# Fitting a minibinder to an MPN domain

How does a small helical protein grip a surface where oily and charged side chains lie side by side? It has to cover the oily ones without leaving the charges short of partners or water. Here that surface belongs to an MPN domain-containing protein from Rhodospirillales, and the binder has 93 residues.

Target sequence: MIEIKQFIFDQVTLAAEDAYPFECCGLLTGSRNNKQQTRVIRAVPSPNVTCGDPRVSFEIDPQIRFDLMRQIFGSSKNEKIIGHYHSHPDRPPLPSARDLAMAYEPELIWFIIGVSYGETVATAAHLLNSTGIAFTELKIVISEQKKLE

Starting binder sequence: MSFEEIKRRAWEHAKEILEEGEGPPETAELFYDLAMLAAHIARGGRDLERELRIAEQRREAVEELRRELGPDDEHARRLAELVEALIEALRRA

All structures and binding outcomes here come from computation, and none has been measured. Each variant carries one or more swaps in the binder and is compared with the baseline, the best design up to that point.

## The middle of helix 2 and neighboring helix 1

What does E29D, in helix 2, do? The variant scores about level with the baseline and is set aside. Binder E29 forms a salt bridge with target R65 and lies against target M69 and F73. The shorter aspartate loses F73 but keeps the others, adding a backbone hydrogen bond with R65. Either acid seems able to serve that arginine.

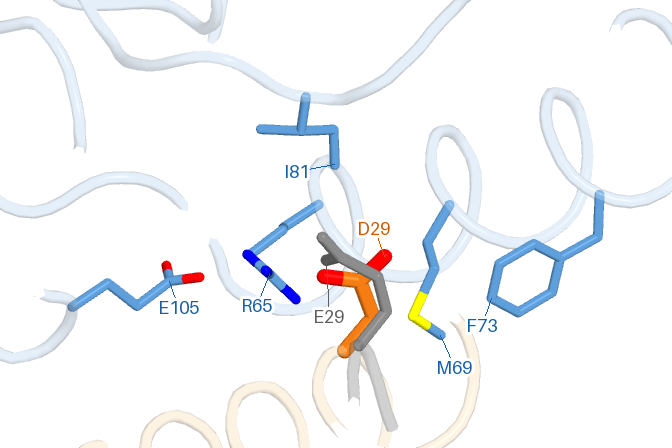
E29D near target R65, M69 and F73, with the old side chain in gray, the new one in orange and target residues in blue. Here and below, any dashes link polar atoms that lie close in one sampled model; the description keeps to bonds found in a majority of the models.

How does D33M, one turn along, fare? Computed binding goes down sharply. Binder D33 only grazes target P62, R65 and F66, and methionine might seem a good match for the proline and phenylalanine. Yet the model can no longer place the binder reliably. Perhaps the longer side chain lacks room.

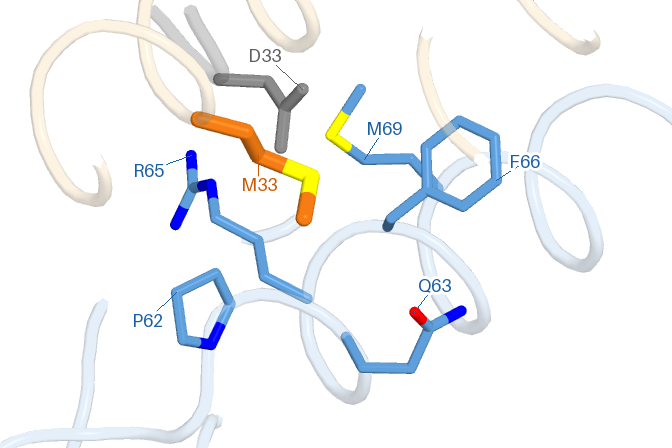
D33M beside target P62, R65 and F66.

Does W11Y, in helix 1, change anything? Computed binding holds about steady, and the tryptophan stays. Binder W11 rests on target Y104 and hydrogen-bonds to its backbone. Tyrosine keeps the packing without the bond, while binder Y32 picks up target P106. The aromatic contact may matter more than the hydrogen bond.

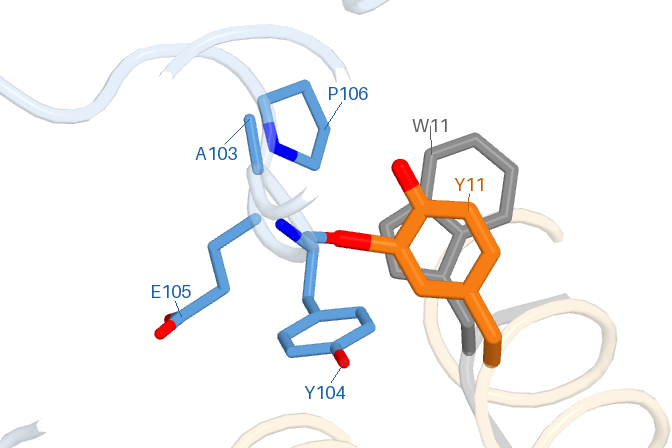
W11Y beside target Y104, E105 and P106.

## Helices 2 and 3 and the loop between them

What follows from G44I + R58K, in the loop and helix 3? This variant scores far below the baseline. Binder G44 sits at the fringe of target C51, while binder R58 lies on target F66 and hydrogen-bonds to target Q63 and the P62 backbone. The variant has no dependable bound structure. Isoleucine could strain the loop, or lysine could fail to replace arginine's branched hydrogen-bonding group; the effects cannot be separated.

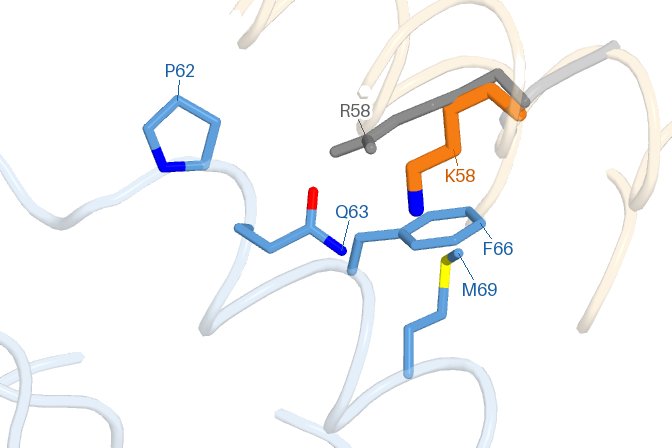
R58K near target P62, Q63 and F66, with the variant laid onto the earlier design's pose.

And D33E + Q57R, across helices 2 and 3? Computed binding goes down steeply, leaving the binder's placement uncertain. Binder Q57 had hydrogen-bonded to target Q63 and touched target F66, which binder D33 also skirts. Both swaps lengthen a side chain near that ring, so crowding is plausible, though neither can be singled out.

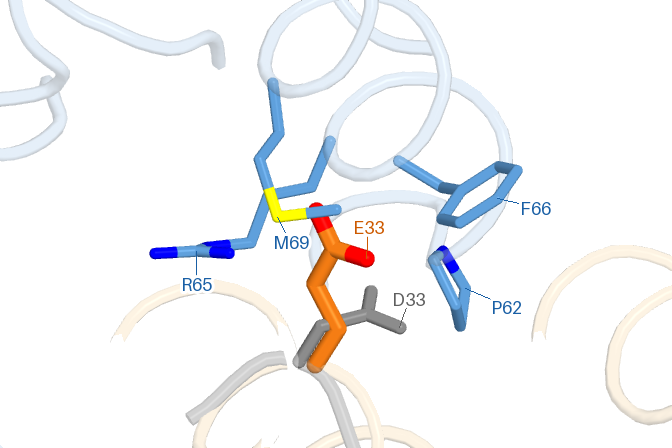
D33E near target P62, R65 and F66, with the variant superimposed on the earlier design's pose.

What happens with R43L, late in helix 2? It scores well below the baseline, by a large margin. Binder R43 forms a salt bridge with target E59, which the short, uncharged leucine cannot do. No convincing complex emerges, suggesting that this pairing helps position the binder.

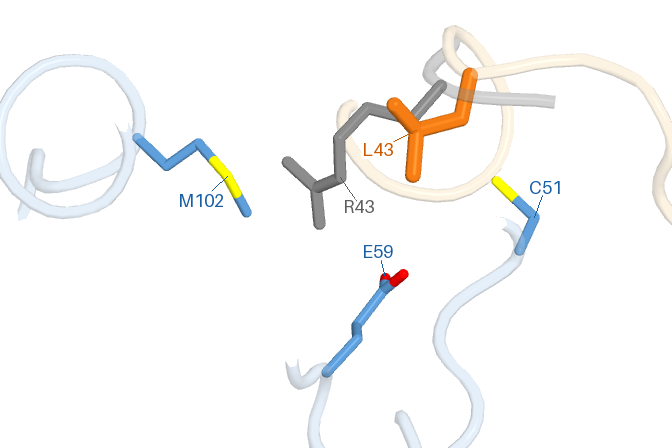
R43L near target C51, E59 and M102, with the variant overlaid on the earlier design's pose.

How about L37I, in the same helix? Computed binding goes a long way down. Binder L37 leans on target P62, and with isoleucine the model finds no trustworthy arrangement. The two are equally large, but isoleucine branches next to the backbone and favors helices less. Shape is a likely cause.

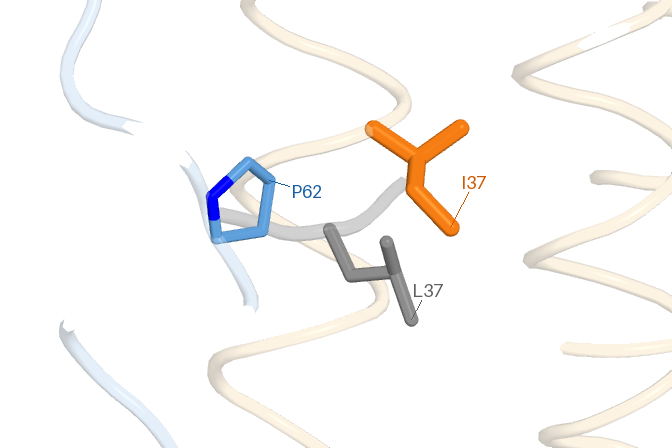
L37I beside target P62.

Where does the neighboring M36G land? Below the baseline. Binder M36 lies against target R65 and Y104, using its flexible, nonpolar chain to cover parts of both. Glycine removes that chain and tends to loosen a helix, either of which could explain why the bound structure becomes uncertain.

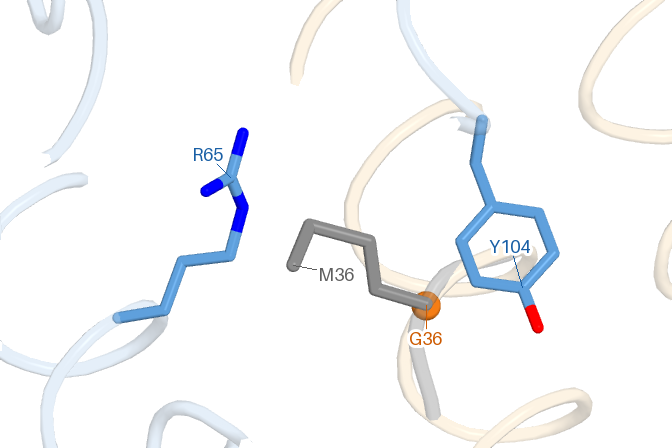
M36G beside target R65 and Y104.

What comes of E26D + A61N, in helices 2 and 3? The pair scores far below the baseline and cannot be docked with confidence. Binder E26 had reached target F73, and binder A61 had nestled against target F66 and R70. One swap shortens a reach and the other adds polar bulk at a close contact. Either could be responsible.

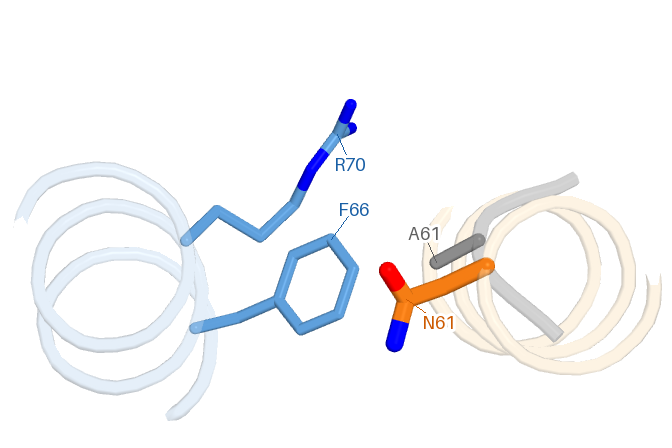
A61N beside target F66 and R70.

What does R43K do in helix 2? Computed binding goes down, though less than with leucine. Lysine retains the positive charge that pairs with target E59, yet the binder's position is again unresolved. Together, the two swaps suggest that charge helps but that arginine's reach and forked tip also count.

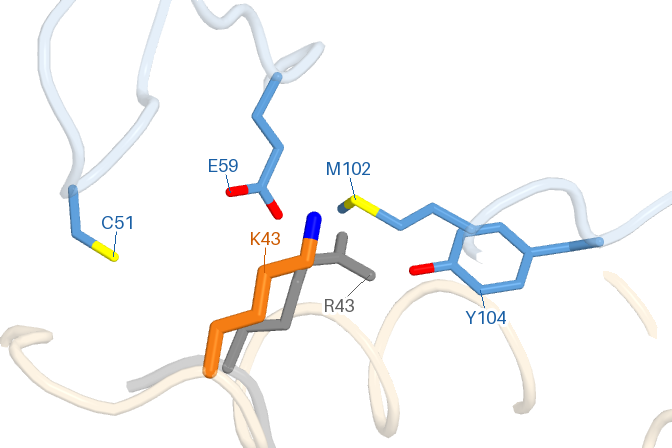
R43K near target C51, E59 and Y104.

How does A61D perform in helix 3? It scores far below the baseline, with no reliable complex. An acid might be expected to pair with target R70, but the alanine it replaces also touches target F66. This swap stands alone, and it agrees with the asparagine variant: the spot appears to need something small and nonpolar.

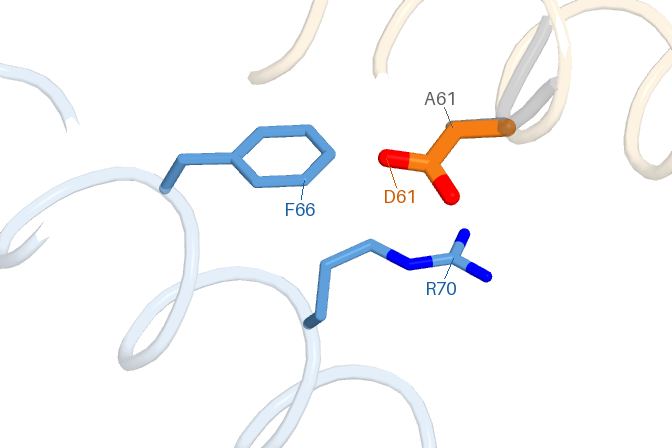
A61D near target F66 and R70, with the variant placed on the earlier design's pose.

## The start of helix 2 and its surroundings

What is the effect of A28R, in helix 2? Computed binding goes up, and this variant becomes the baseline. Neither alanine nor arginine makes a lasting contact with the target, although binder D33 now settles against target F66. The contacts offer no direct explanation; an effect on the binder's own structure or charge is possible.

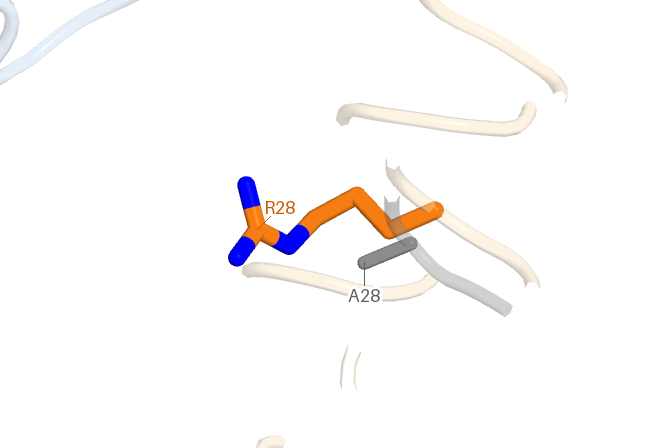
A28R, with no target residue close enough to be drawn.

What about L18Y + P25E, in helices 1 and 2? The variant scores above the baseline, and both swaps are carried forward. Binder L18 only brushed target P106, whereas tyrosine lies against target P106 and E107 and hydrogen-bonds to the latter. Binder P25 scarcely reached target F73, whereas glutamate packs against target F73 and K80 and forms a salt bridge with the lysine.

Elsewhere, binder E26 pairs with target R70, and binder R46 hydrogen-bonds to the backbone of target T50. Both swaps combine packing with a polar partner, and the gain cannot be assigned to either alone.

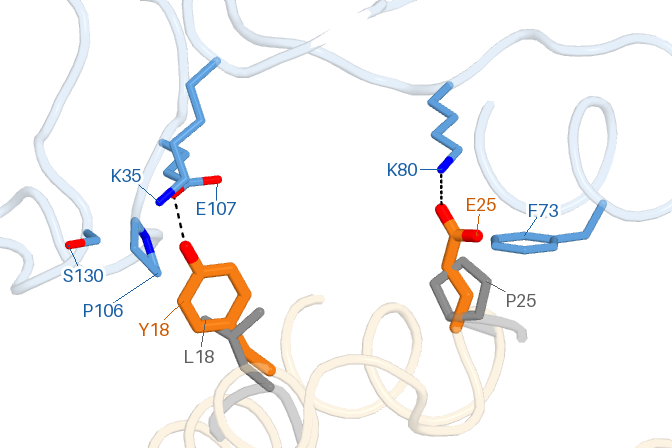
L18Y + P25E near target F73, K80, P106 and E107.

How does Y32I, in helix 2, turn out? Computed binding goes up, so isoleucine joins the baseline. By this stage binder Y32 rests only on target E105, while isoleucine touches both E105 and target R65. A compact nonpolar group may fit their carbon stems better. The gain survives the loss of binder L37's contact with target P62, R46's bond to target T50, and binder R50's salt bridge with target D61.

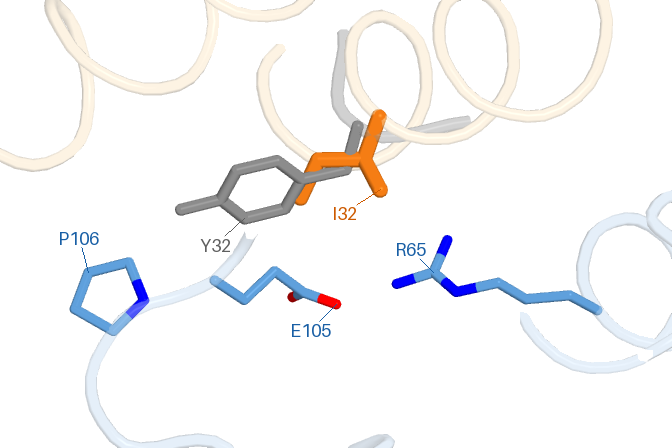
Y32I beside target R65, E105 and P106.

## Helix 1 and the face of helix 2

What results from K7Y + E29F, in helices 1 and 2? The variant scores below the baseline. Binder K7 hardly meets target Y104, and tyrosine now packs against it. Phenylalanine at binder position 29 touches target R65, M69, F73 and I81, but gives up the salt bridge to R65. That loss may outweigh the added packing, although the tyrosine could also be at fault.

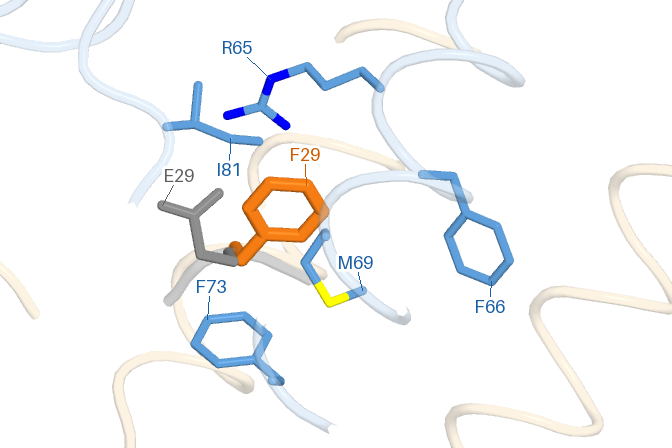
E29F among target R65, M69, F73 and I81.

And K7E, in helix 1? It scores above the baseline and is kept. Like lysine, glutamate only skims target Y104. The one noted difference is that binder E29 no longer sits close to the like charge of target E105. Reduced repulsion could contribute, but the link to this swap is unclear.

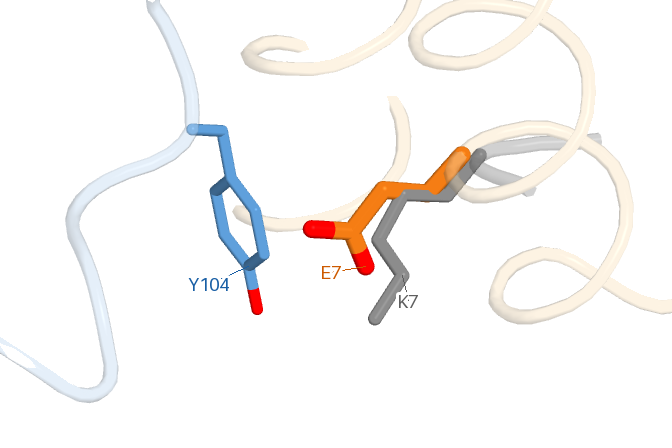
K7E near target Y104.

What does E29Y + D33E do to helix 2's face? Computed binding goes down greatly. Tyrosine keeps contact with target M69 and F73 but loses the salt bridge to target R65. Binder E33 takes up that bridge and, like the aspartate before it, touches target F66.

Binder R50 regains target D61 and binder R58 bonds to the target P62 backbone, but binder W11, L30 and I32 lose packing on target E105, F66 and R65, respectively. Moving the bridge may disturb the fit. Neither swap is isolated, though every variant that lengthens position 33 or removes the acid at 29 scores lower.

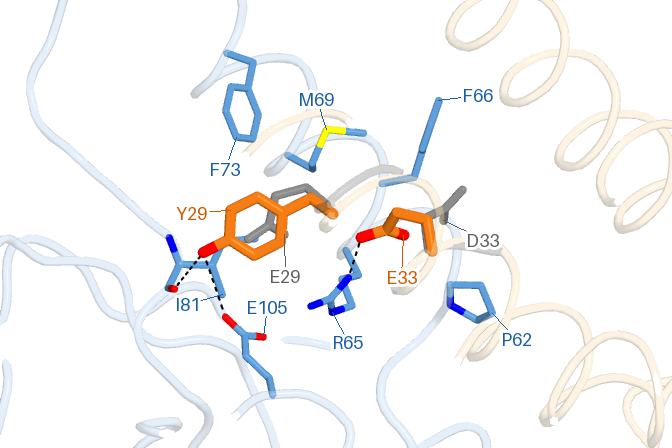
E29Y + D33E among target R65, F66, M69 and F73.

How does Y18E, in helix 1, compare? It scores below the baseline and is dropped. Glutamate holds no steady target contact, forfeiting tyrosine's packing on target P106 and E107 and its hydrogen bond to E107, whose charge may repel it. Binder R28 gains a salt bridge with target E105, but binder E25, I32 and A61 lose packing on target K80, E105 and R70, respectively. This supports a role for the tyrosine itself.

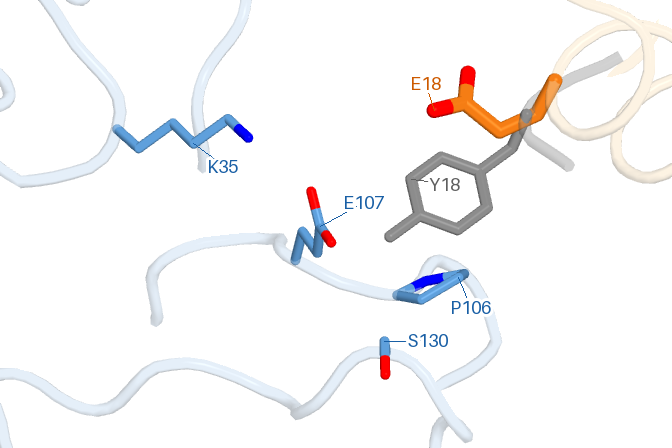
Y18E near target K35, P106 and E107.

## The whole interface

The best design carries K7E + L18Y + P25E + A28R + Y32I. It scores far above the starting binder, and its modelled interface is confident.

Final binder sequence: MSFEEIERRAWEHAKEIYEEGEGPEETRELFIDLAMLAAHIARGGRDLERELRIAEQRREAVEELRRELGPDDEHARRLAELVEALIEALRRA

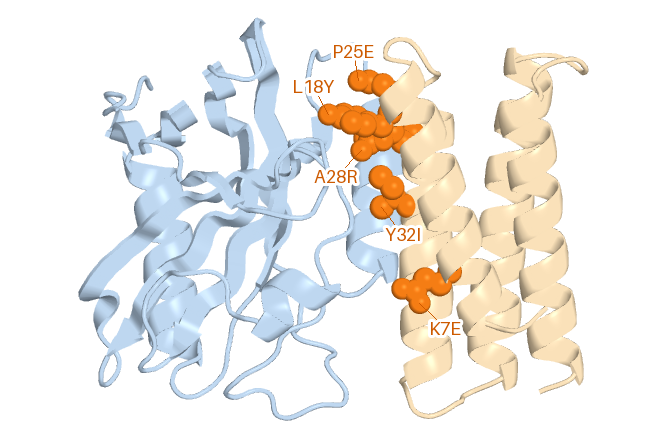
The final complex, with the target in pale blue, the binder in pale orange and side chains that differ from the start as orange spheres.

The predictions favor close packing over target P62, F66, M69 and F73, supplied by binder L30, M36, H40, a small A61 and the stems of longer polar residues. They also favor matched charges around that patch: binder R43 for target E59, an acid at binder 29 for target R65, binder E26 and E64 for target R70, and binder E25 for target K80. Binder Q57 and R58 provide hydrogen bonds to target Q63.

Along target Y104 to E107, the preferred binder residues are an aromatic at 11, tyrosine at 18 and isoleucine at 32. Binder R28 and E7 improve computed binding without a clear contact to account for it.

The predictions argue against lengthening binder D33, putting polar bulk at 61 or an acid at 18, stripping the side chain from 36, and probably against trading the acid at 29 for a ring. Even the conservative-looking L37I and R43K lower computed binding, so this target appears to select for side-chain shape as well as charge.